The target was the small ribosomal subunit protein uS8m from Pseudogymnoascus, a component of the mitochondrial ribosome. Its sequence, which may cover just one domain, was: MSLVNLANVCSHLQNASRARLGLTSVPASNMILSLSLSLQQSGFLRSVTRGGGQPPPVDALSTYVPEPVTQENVASRRLWLGLKYWNNAPVLSQMAMVSKPTKRIYVDATVIAKLVRGRDAGTVRGLRKPGECIFVSTDRGILEARECVERKIGGMLLCRVL

The site was a surface made largely of loops, bordered by short stretches of helix and strand. An 87-residue minibinder lay against it, mainly through its third and fourth helices. The starting design was: QNLKDAEEMIRILEILIEIAKRYEGDDYAKLMLRYLKRQIERTKDPEEKRILQRMYAIVQSSYEEGDKEDVIRYFERMLRFFKFWLQ

In silico complex, binder last:
Amino acid sequence: MSLVNLANVCSHLQNASRARLGLTSVPASNMILSLSLSLQQSGFLRSVTRGGGQPPPVDALSTYVPEPVTQENVASRRLWLGLKYWNNAPVLSQMAMVSKPTKRIYVDATVIAKLVRGRDAGTVRGLRKPGECIFVSTDRGILEARECVERKIGGMLLCRVL
Amino acid sequence: QNLKDAEEMIRILEILIEIAKRYEGDDYAKLMLRYLKRQIERTKDPEEKRILQRMYAIVQSSYEEGDKEDVIRYFERMLRFFKFWLQ
């Protein structure tokens, strides 16, 4: 699983929010799905829906049945992500990689605890904006930084979201 | 990064979450908006005022869309931020 794909997702979602799109798609991979579900749980996304190359009908998302996965269509499967706005302001306003494809940043829970209290750790700037999150790839899946502190788990820092 | 009164923000957020638990429909939004308007008027720090104004906008958007869960998720995320900030 390449961090290049995740970096592209970060840029895409930030651009889509700035363009005020209601629905946009990203590649369907296990890492991107896990991150998208974590974003929805944190309140950054309205919806996460598996689908094909065509957007699902927005007014029928609950009854939408995606095409069955076949060898012909598996590479074209997408995640359709609903974006949110409050009074002309994007809910997801910034999204940027912390680890780079060429430099992965692994931290333990003690370092994450410094970050969530607003303290810098090495080259990683602490979380100082209210509502700002860091998502971490752990052996228990993708977790938000505060969850990592509570569970005493470290991992690879993926991205910052605001 | 001037969060001078994290304890006050925690209290405000706990009250808002309690309103969400106790009230449904139009009642939760009306109570939250009234409460937030008072807090915005009382607050002198510009950064804290901006945070409260954003909370107000979220409640307005939730009322228009009927998405109370969205408000709860946002307020819980903000509550976690301030609680960790104080540690």

Binding was never measured, and all the structures and outcomes here came from a model's predictions. Every change was made in the binder, and each trial was compared with the running best.

The first trial changed phenylalanine 81 to tryptophan and phenylalanine 84 to tyrosine, both on helix 4. Phe81 had rested on the target's Arg128, Lys129 and Pro130, and Phe84 on its Val116, Arg146, Val149 and Glu150. The pair was predicted to improve binding and became the running best. Trp81 added hydrogen bonds to the target backbone at Leu127 and Lys129, while Tyr84 hydrogen bonded to Glu150. Rings bearing polar groups probably suited this partly polar surface, although neither change could be credited separately.

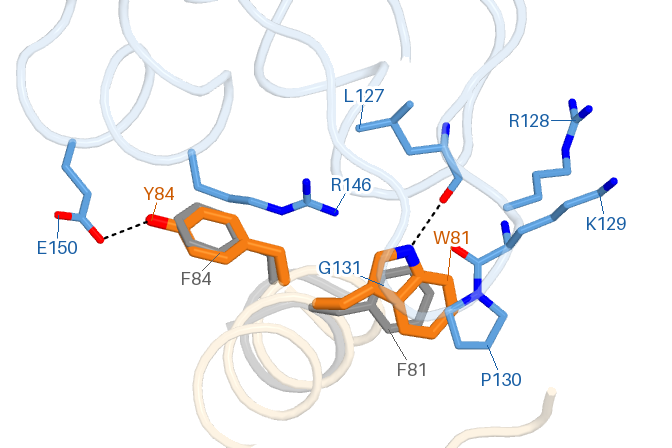
Phenylalanine 81 to tryptophan and phenylalanine 84 to tyrosine beside the target's Leu127 to Gly131, Arg146 and Glu150, with old side chains gray, new ones orange and target residues blue. Dashes in these pictures mark polar contacts in a single prediction; the text follows the consensus of the predictions, so the two can differ.

Next came alanine 57 to serine, on helix 3, where the methyl group had touched the target's Asn87. Predicted binding was reduced, and alanine stayed. The serine did form a hydrogen bond to Asn87, but this may not have repaid the cost of taking a hydroxyl out of water, or serine's weaker preference for helices.

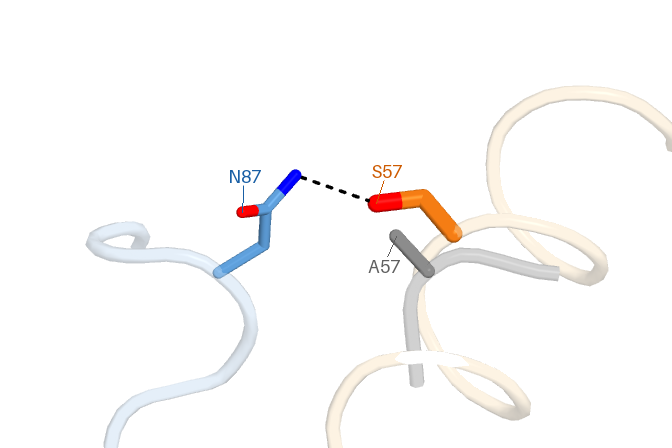
Alanine 57 to serine, next to the target's Asn87.

The third trial changed arginine 80 to alanine. This helix 4 arginine had lain against the target's Arg146 and formed salt bridges with its Glu147 and Glu150. The result was a large predicted loss. The model could no longer place the binder reliably, which suggested that a long, positive side chain was important opposite those two acids.

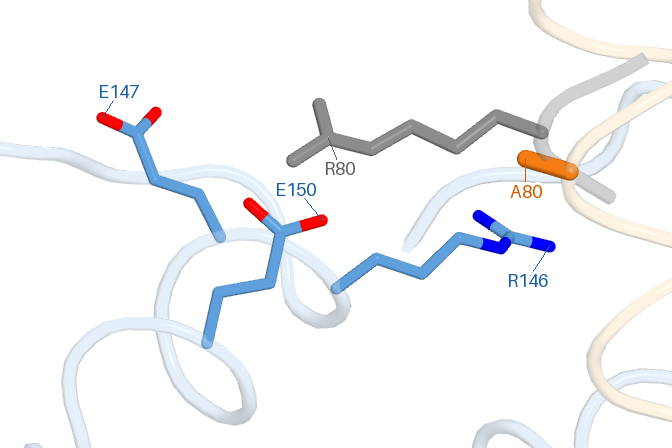
Arginine 80 to alanine, facing the target's Arg146, Glu147 and Glu150.

Near the end of the same helix, the change was tryptophan 85 to valine. The indole ring had covered the target's Gly118 and Arg128. This was predicted to weaken binding greatly, and no dependable pose emerged. A short, branched valine presumably could not replace a broad ring lying over a glycine and an arginine.

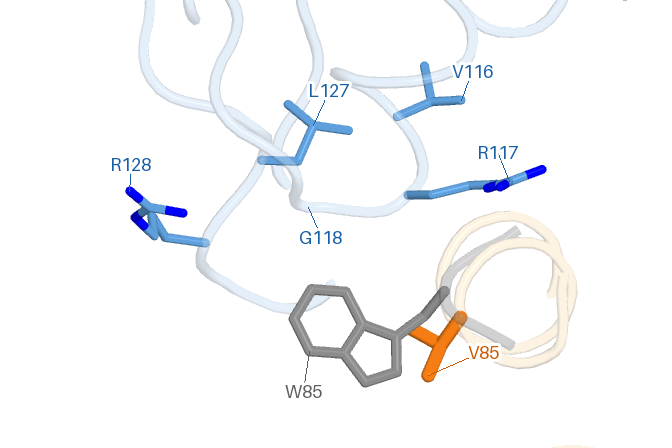
Tryptophan 85 to valine, with the target's Val116, Arg117, Gly118, Leu127 and Arg128.

The fifth trial took glutamate 65 to tryptophan, on helix 3, where the acid had paired with the target's Arg46. By the model, the variant was far less likely to bind. The tryptophan only grazed Arg46, so this design seemed to have given up a salt bridge for almost no packing.

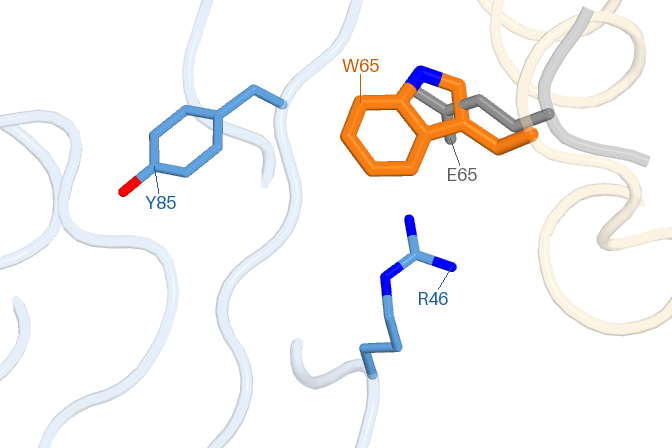
Glutamate 65 to tryptophan, near the target's Arg46 and Tyr85.

Then came arginine 54 to tyrosine together with arginine 73 to phenylalanine. On helix 3, Arg54 had only brushed the target's Trp86, Pro90 and Val91; on helix 4, Arg73 had touched its Gly43. Predicted binding was sharply reduced, and the binder's placement became uncertain. Two positive charges had given way to rings at once, so the cause could not be assigned, and both arginines stayed.

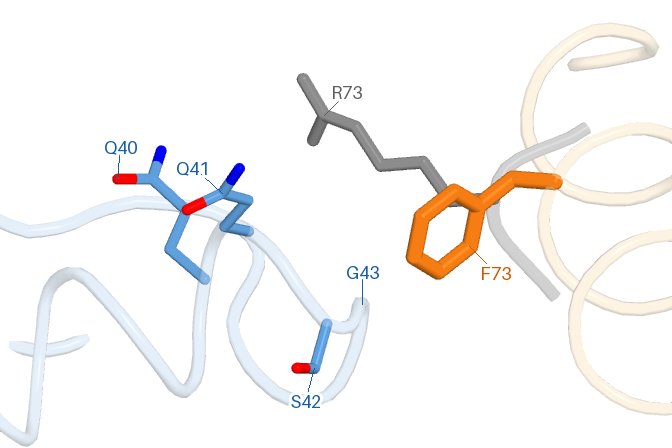
Arginine 73 to phenylalanine, beside the target's Gln40 to Gly43.

The seventh trial changed isoleucine 58 to alanine, at a helix 3 position that leaned on the target's Trp86. This brought a predicted gain, and the variant became the running best. Alanine still touched Trp86, while the binder's Trp81 lost its hydrogen bond to the target's Leu127 and its Trp85 lost contact with Gly118 and Arg128. The contacts did not explain the gain, though a smaller, helix-favoring residue may have fitted more easily against the target's ring.

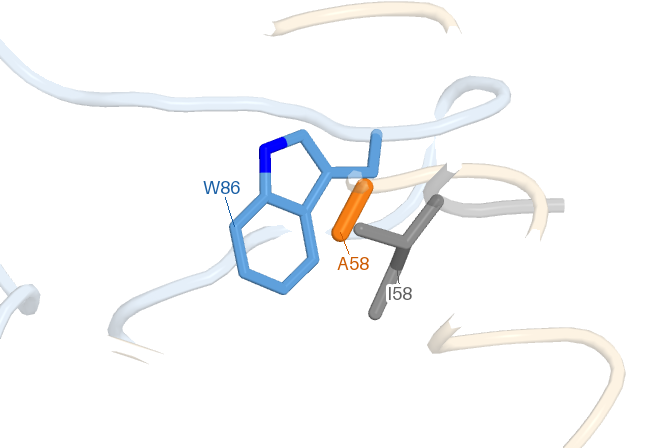
Isoleucine 58 to alanine, against the target's Trp86.

One helical turn along, the change was serine 61 to glutamine, where serine had also touched the target's Trp86. Predicted binding was essentially unchanged, and serine was retained. Glutamine kept that contact, while the binder's Asp70 stopped packing against the target's Lys84. There appeared to be room for a longer polar side chain, but no reward for it.

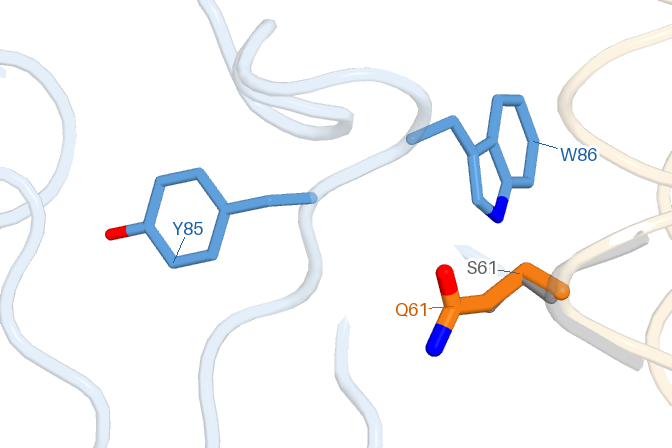
Serine 61 to glutamine, by the target's Tyr85 and Trp86.

The ninth trial changed aspartate 70 to phenylalanine, early in helix 4. The aspartate had rested against the target's Lys84 and formed a salt bridge with it. The change was predicted to strengthen binding and was carried into the running best. The ring settled among the target's Gly43, Phe44, Leu45, Arg46, Lys84, Trp86 and Val91, apparently filling a hollow that the small acid had left unused. Lys84 found new partners in the binder's Glu65 and Ser61, and the binder's Asp67 met the target's Arg46, which probably offset the lost salt bridge.

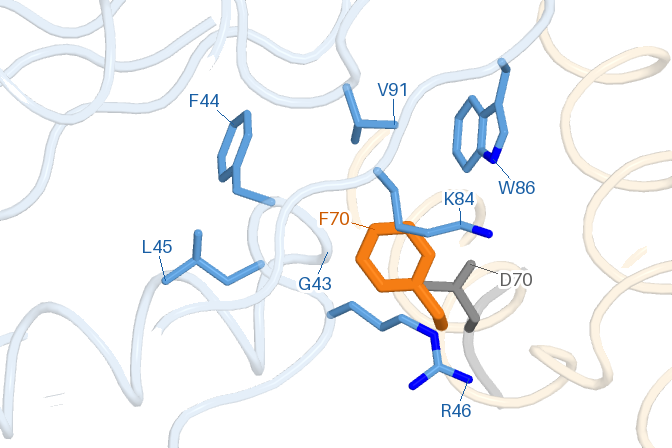
Aspartate 70 to phenylalanine, among the target's Gly43 to Arg46, Lys84, Trp86 and Val91.

In the middle of helix 4, the change was arginine 77 to aspartate. The arginine had hydrogen bonded to the target backbone at Ser42, Gly43 and Gly131, and had lain against Phe44 and Cys133. This was predicted to impair binding severely, leaving no trustworthy pose. Arginine can donate hydrogen bonds to several backbone carbonyls at once, whereas aspartate was probably too short and wrongly charged for the role.

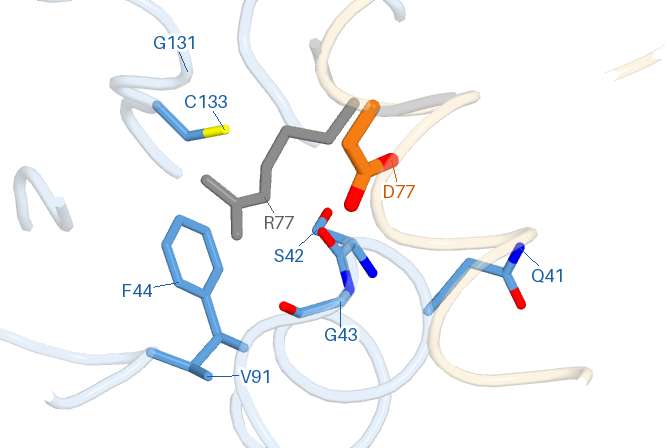
Arginine 77 to aspartate, laid onto the earlier design's pose, with the target's Gln41 to Phe44, Val91, Gly131 and Cys133.

The eleventh trial changed tyrosine 84 to leucine. The binder's tyrosine had spanned the target's Val116, Arg146, Val149 and Glu150, hydrogen bonding to the last. The outcome was a predicted loss, so tyrosine stayed. Leucine reached only Val116 and Arg146. The binder also lost the salt bridge from Arg80 to the target's Glu147, the contact from Asp67 to Arg46, and the hydrogen bond from Trp81 to Leu127, which had returned in the running best. Hydrophobicity alone seemed insufficient without tyrosine's reach and hydroxyl.

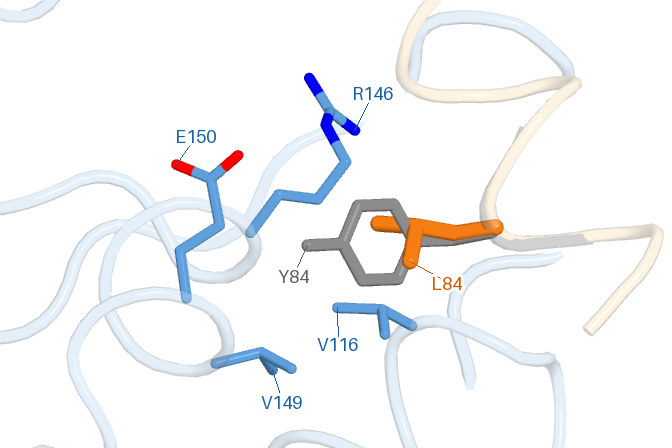
Tyrosine 84 to leucine, facing the target's Val116, Arg146, Val149 and Glu150.

The next trial combined arginine 54 to tyrosine with glutamate 65 to tryptophan. By now Arg54 touched the target's Trp86 and hydrogen bonded to its Pro90 backbone, while Glu65 paired with its Lys84. Predicted binding stayed about level, and neither change was kept. Tyr54 preserved the arginine's contacts and added packing and a backbone hydrogen bond at the target's Ala89, while Trp65 only skimmed Arg46 and Lys84. The binder's Ala57 and Val71 also met Trp86. These additions may have balanced the lost salt bridge, or Glu65 may have mattered less once Phe70 was present.

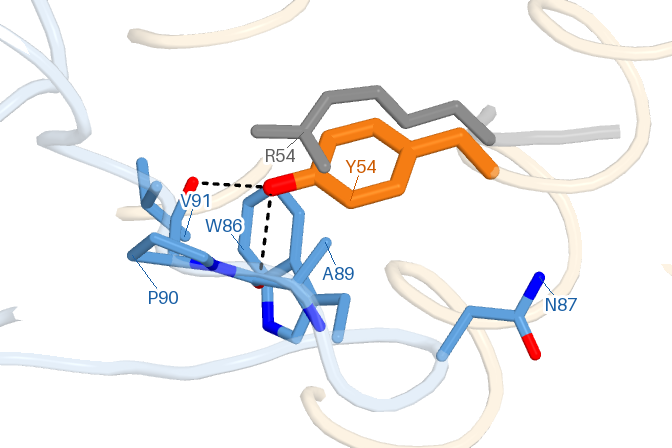
Arginine 54 to tyrosine, near the target's Trp86, Asn87 and Ala89 to Val91.

The thirteenth trial paired glutamate 65 to valine with arginine 73 to aspartate. Glu65 had its salt bridge to the target's Lys84, and Arg73 now lay along the target's Gln40 and Gln41. The model found this variant much less likely to bind and gave it no reliable pose. Since losing Glu65 had just been tolerated, the charge reversal at 73 was a plausible cause, but valine's poor fit in helices could also have contributed.

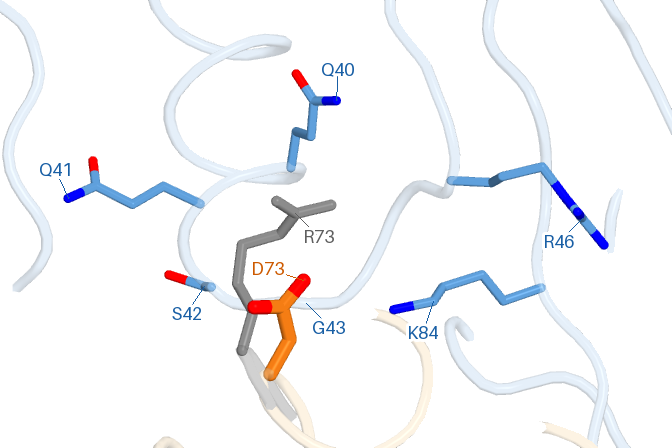
Arginine 73 to aspartate, with the target's Gln40 to Gly43, Arg46 and Lys84.

Another trial changed serine 61 to glycine and arginine 77 to tyrosine. Ser61 had touched the target's Trp86 and hydrogen bonded to its Lys84, while Arg77 had bridged the backbone at Ser42, Gly43 and Gly131. A steep predicted loss followed, with the binding pose left unresolved. Tyrosine was unlikely to reproduce that network, in keeping with the aspartate result, though glycine may also have loosened helix 3.

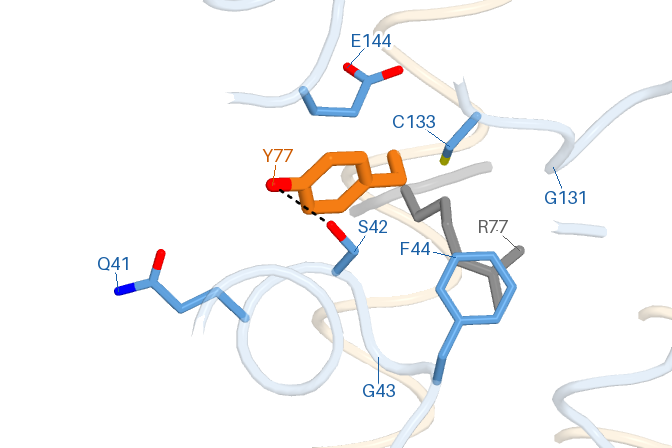
Arginine 77 to tyrosine, among the target's Gln41 to Phe44, Gly131, Cys133 and Glu144.

The fifteenth trial changed arginine 73 to lysine, at the position beside the target's Gln40 and Gln41. The model saw little difference in binding, and arginine remained. Lysine touched only Gln41, suggesting that a long, positive side chain could serve here without the guanidinium group.

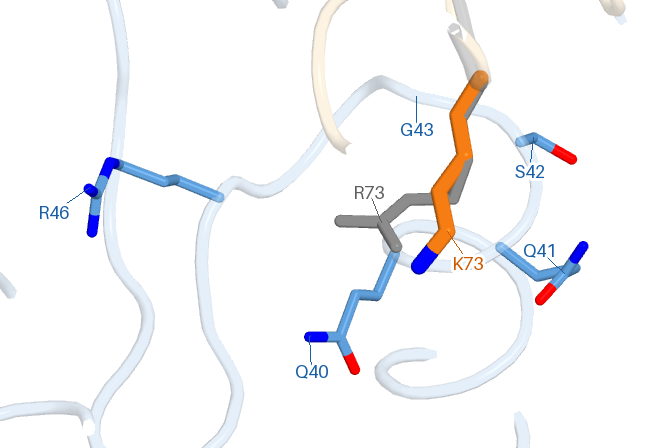
Arginine 73 to lysine, beside the target's Gln40 to Gly43 and Arg46.

Then came arginine 73 to histidine with tryptophan 81 to leucine. Arg73 had lain on the target's two glutamines, and Trp81 had covered its Arg128 to Gly131, hydrogen bonding to the backbone at Leu127 and Lys129. The pair was predicted to weaken binding drastically, and the model could not settle on a pose. Leucine lacked the indole's breadth and hydrogen bond donor, and histidine was shorter than arginine and probably neutral, so either could have been responsible.

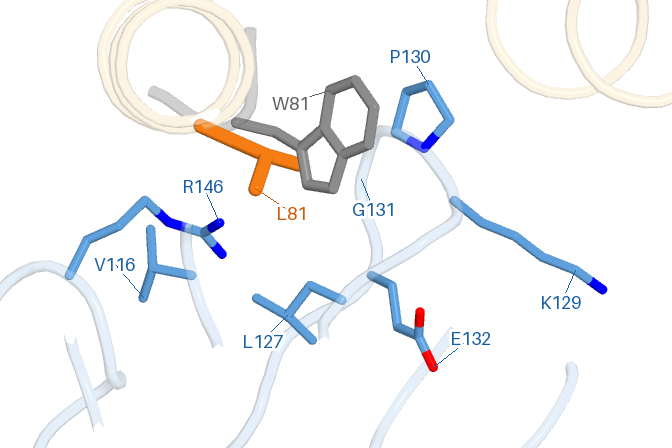
Tryptophan 81 to leucine, with the target's Val116, Leu127, Lys129 to Glu132 and Arg146.

The seventeenth trial changed arginine 54 to phenylalanine, where arginine had touched the target's Trp86 and hydrogen bonded to its Pro90 backbone. Predicted binding hardly moved, and the running best stood. The ring lay against the target's Trp86, Ala89 and Val91, and the binder's Ala57 and Val71 again met Trp86. Extra packing seemed to compensate for the missing hydrogen bond.

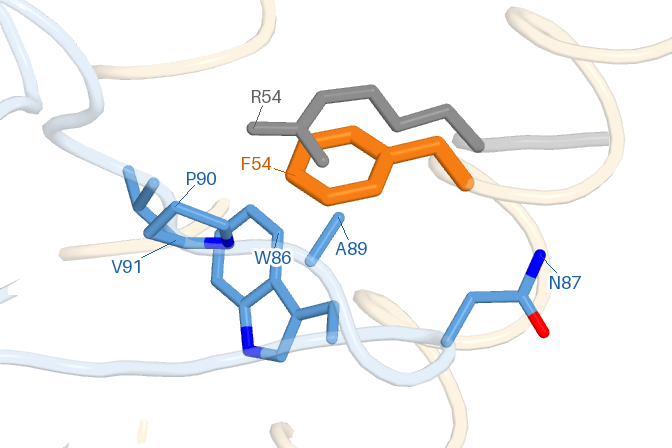
Arginine 54 to phenylalanine, near the target's Trp86, Asn87 and Ala89 to Val91.

The best design overall was therefore the one from the ninth trial, carrying isoleucine 58 to alanine, aspartate 70 to phenylalanine, phenylalanine 81 to tryptophan and phenylalanine 84 to tyrosine. Its predicted binding was greatly improved over the start, and its interface was modelled with confidence. Its sequence was: QNLKDAEEMIRILEILIEIAKRYEGDDYAKLMLRYLKRQIERTKDPEEKRILQRMYAAVQSSYEEGDKEFVIRYFERMLRWFKYWLQ

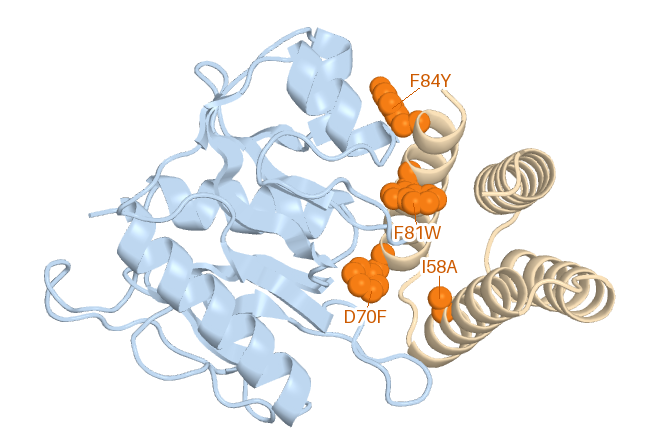
The whole final complex, with the target pale blue, the binder pale orange and the side chains that differ from the start as orange spheres.

Taken together, the predictions favored an interface carried by the binder's helix 4. They favored phenylalanine at 70, in the hollow by the target's Phe44, Trp86 and Val91; arginine at 77, reaching the target backbone; and arginine at 80, opposite its glutamates. Further along they favored large rings: tryptophan at 81 on the loop around the target's Pro130, tyrosine at 84 reaching its Glu150, and tryptophan at 85 over its Gly118 and Arg128. Position 73 accepted arginine or lysine, while its other replacements, tried only in pairs, all came with large predicted losses.

On helix 3, the predictions favored alanine at 57 and 58, beside the target's Asn87 and Trp86. Position 54 accepted arginine or a ring, position 61 accepted serine or glutamine, and glutamate was the safer choice at 65. The things to avoid, by the model, were serine at 57, removing the positive side chains on the contact face of helix 4, and trading its rings for smaller aliphatic residues.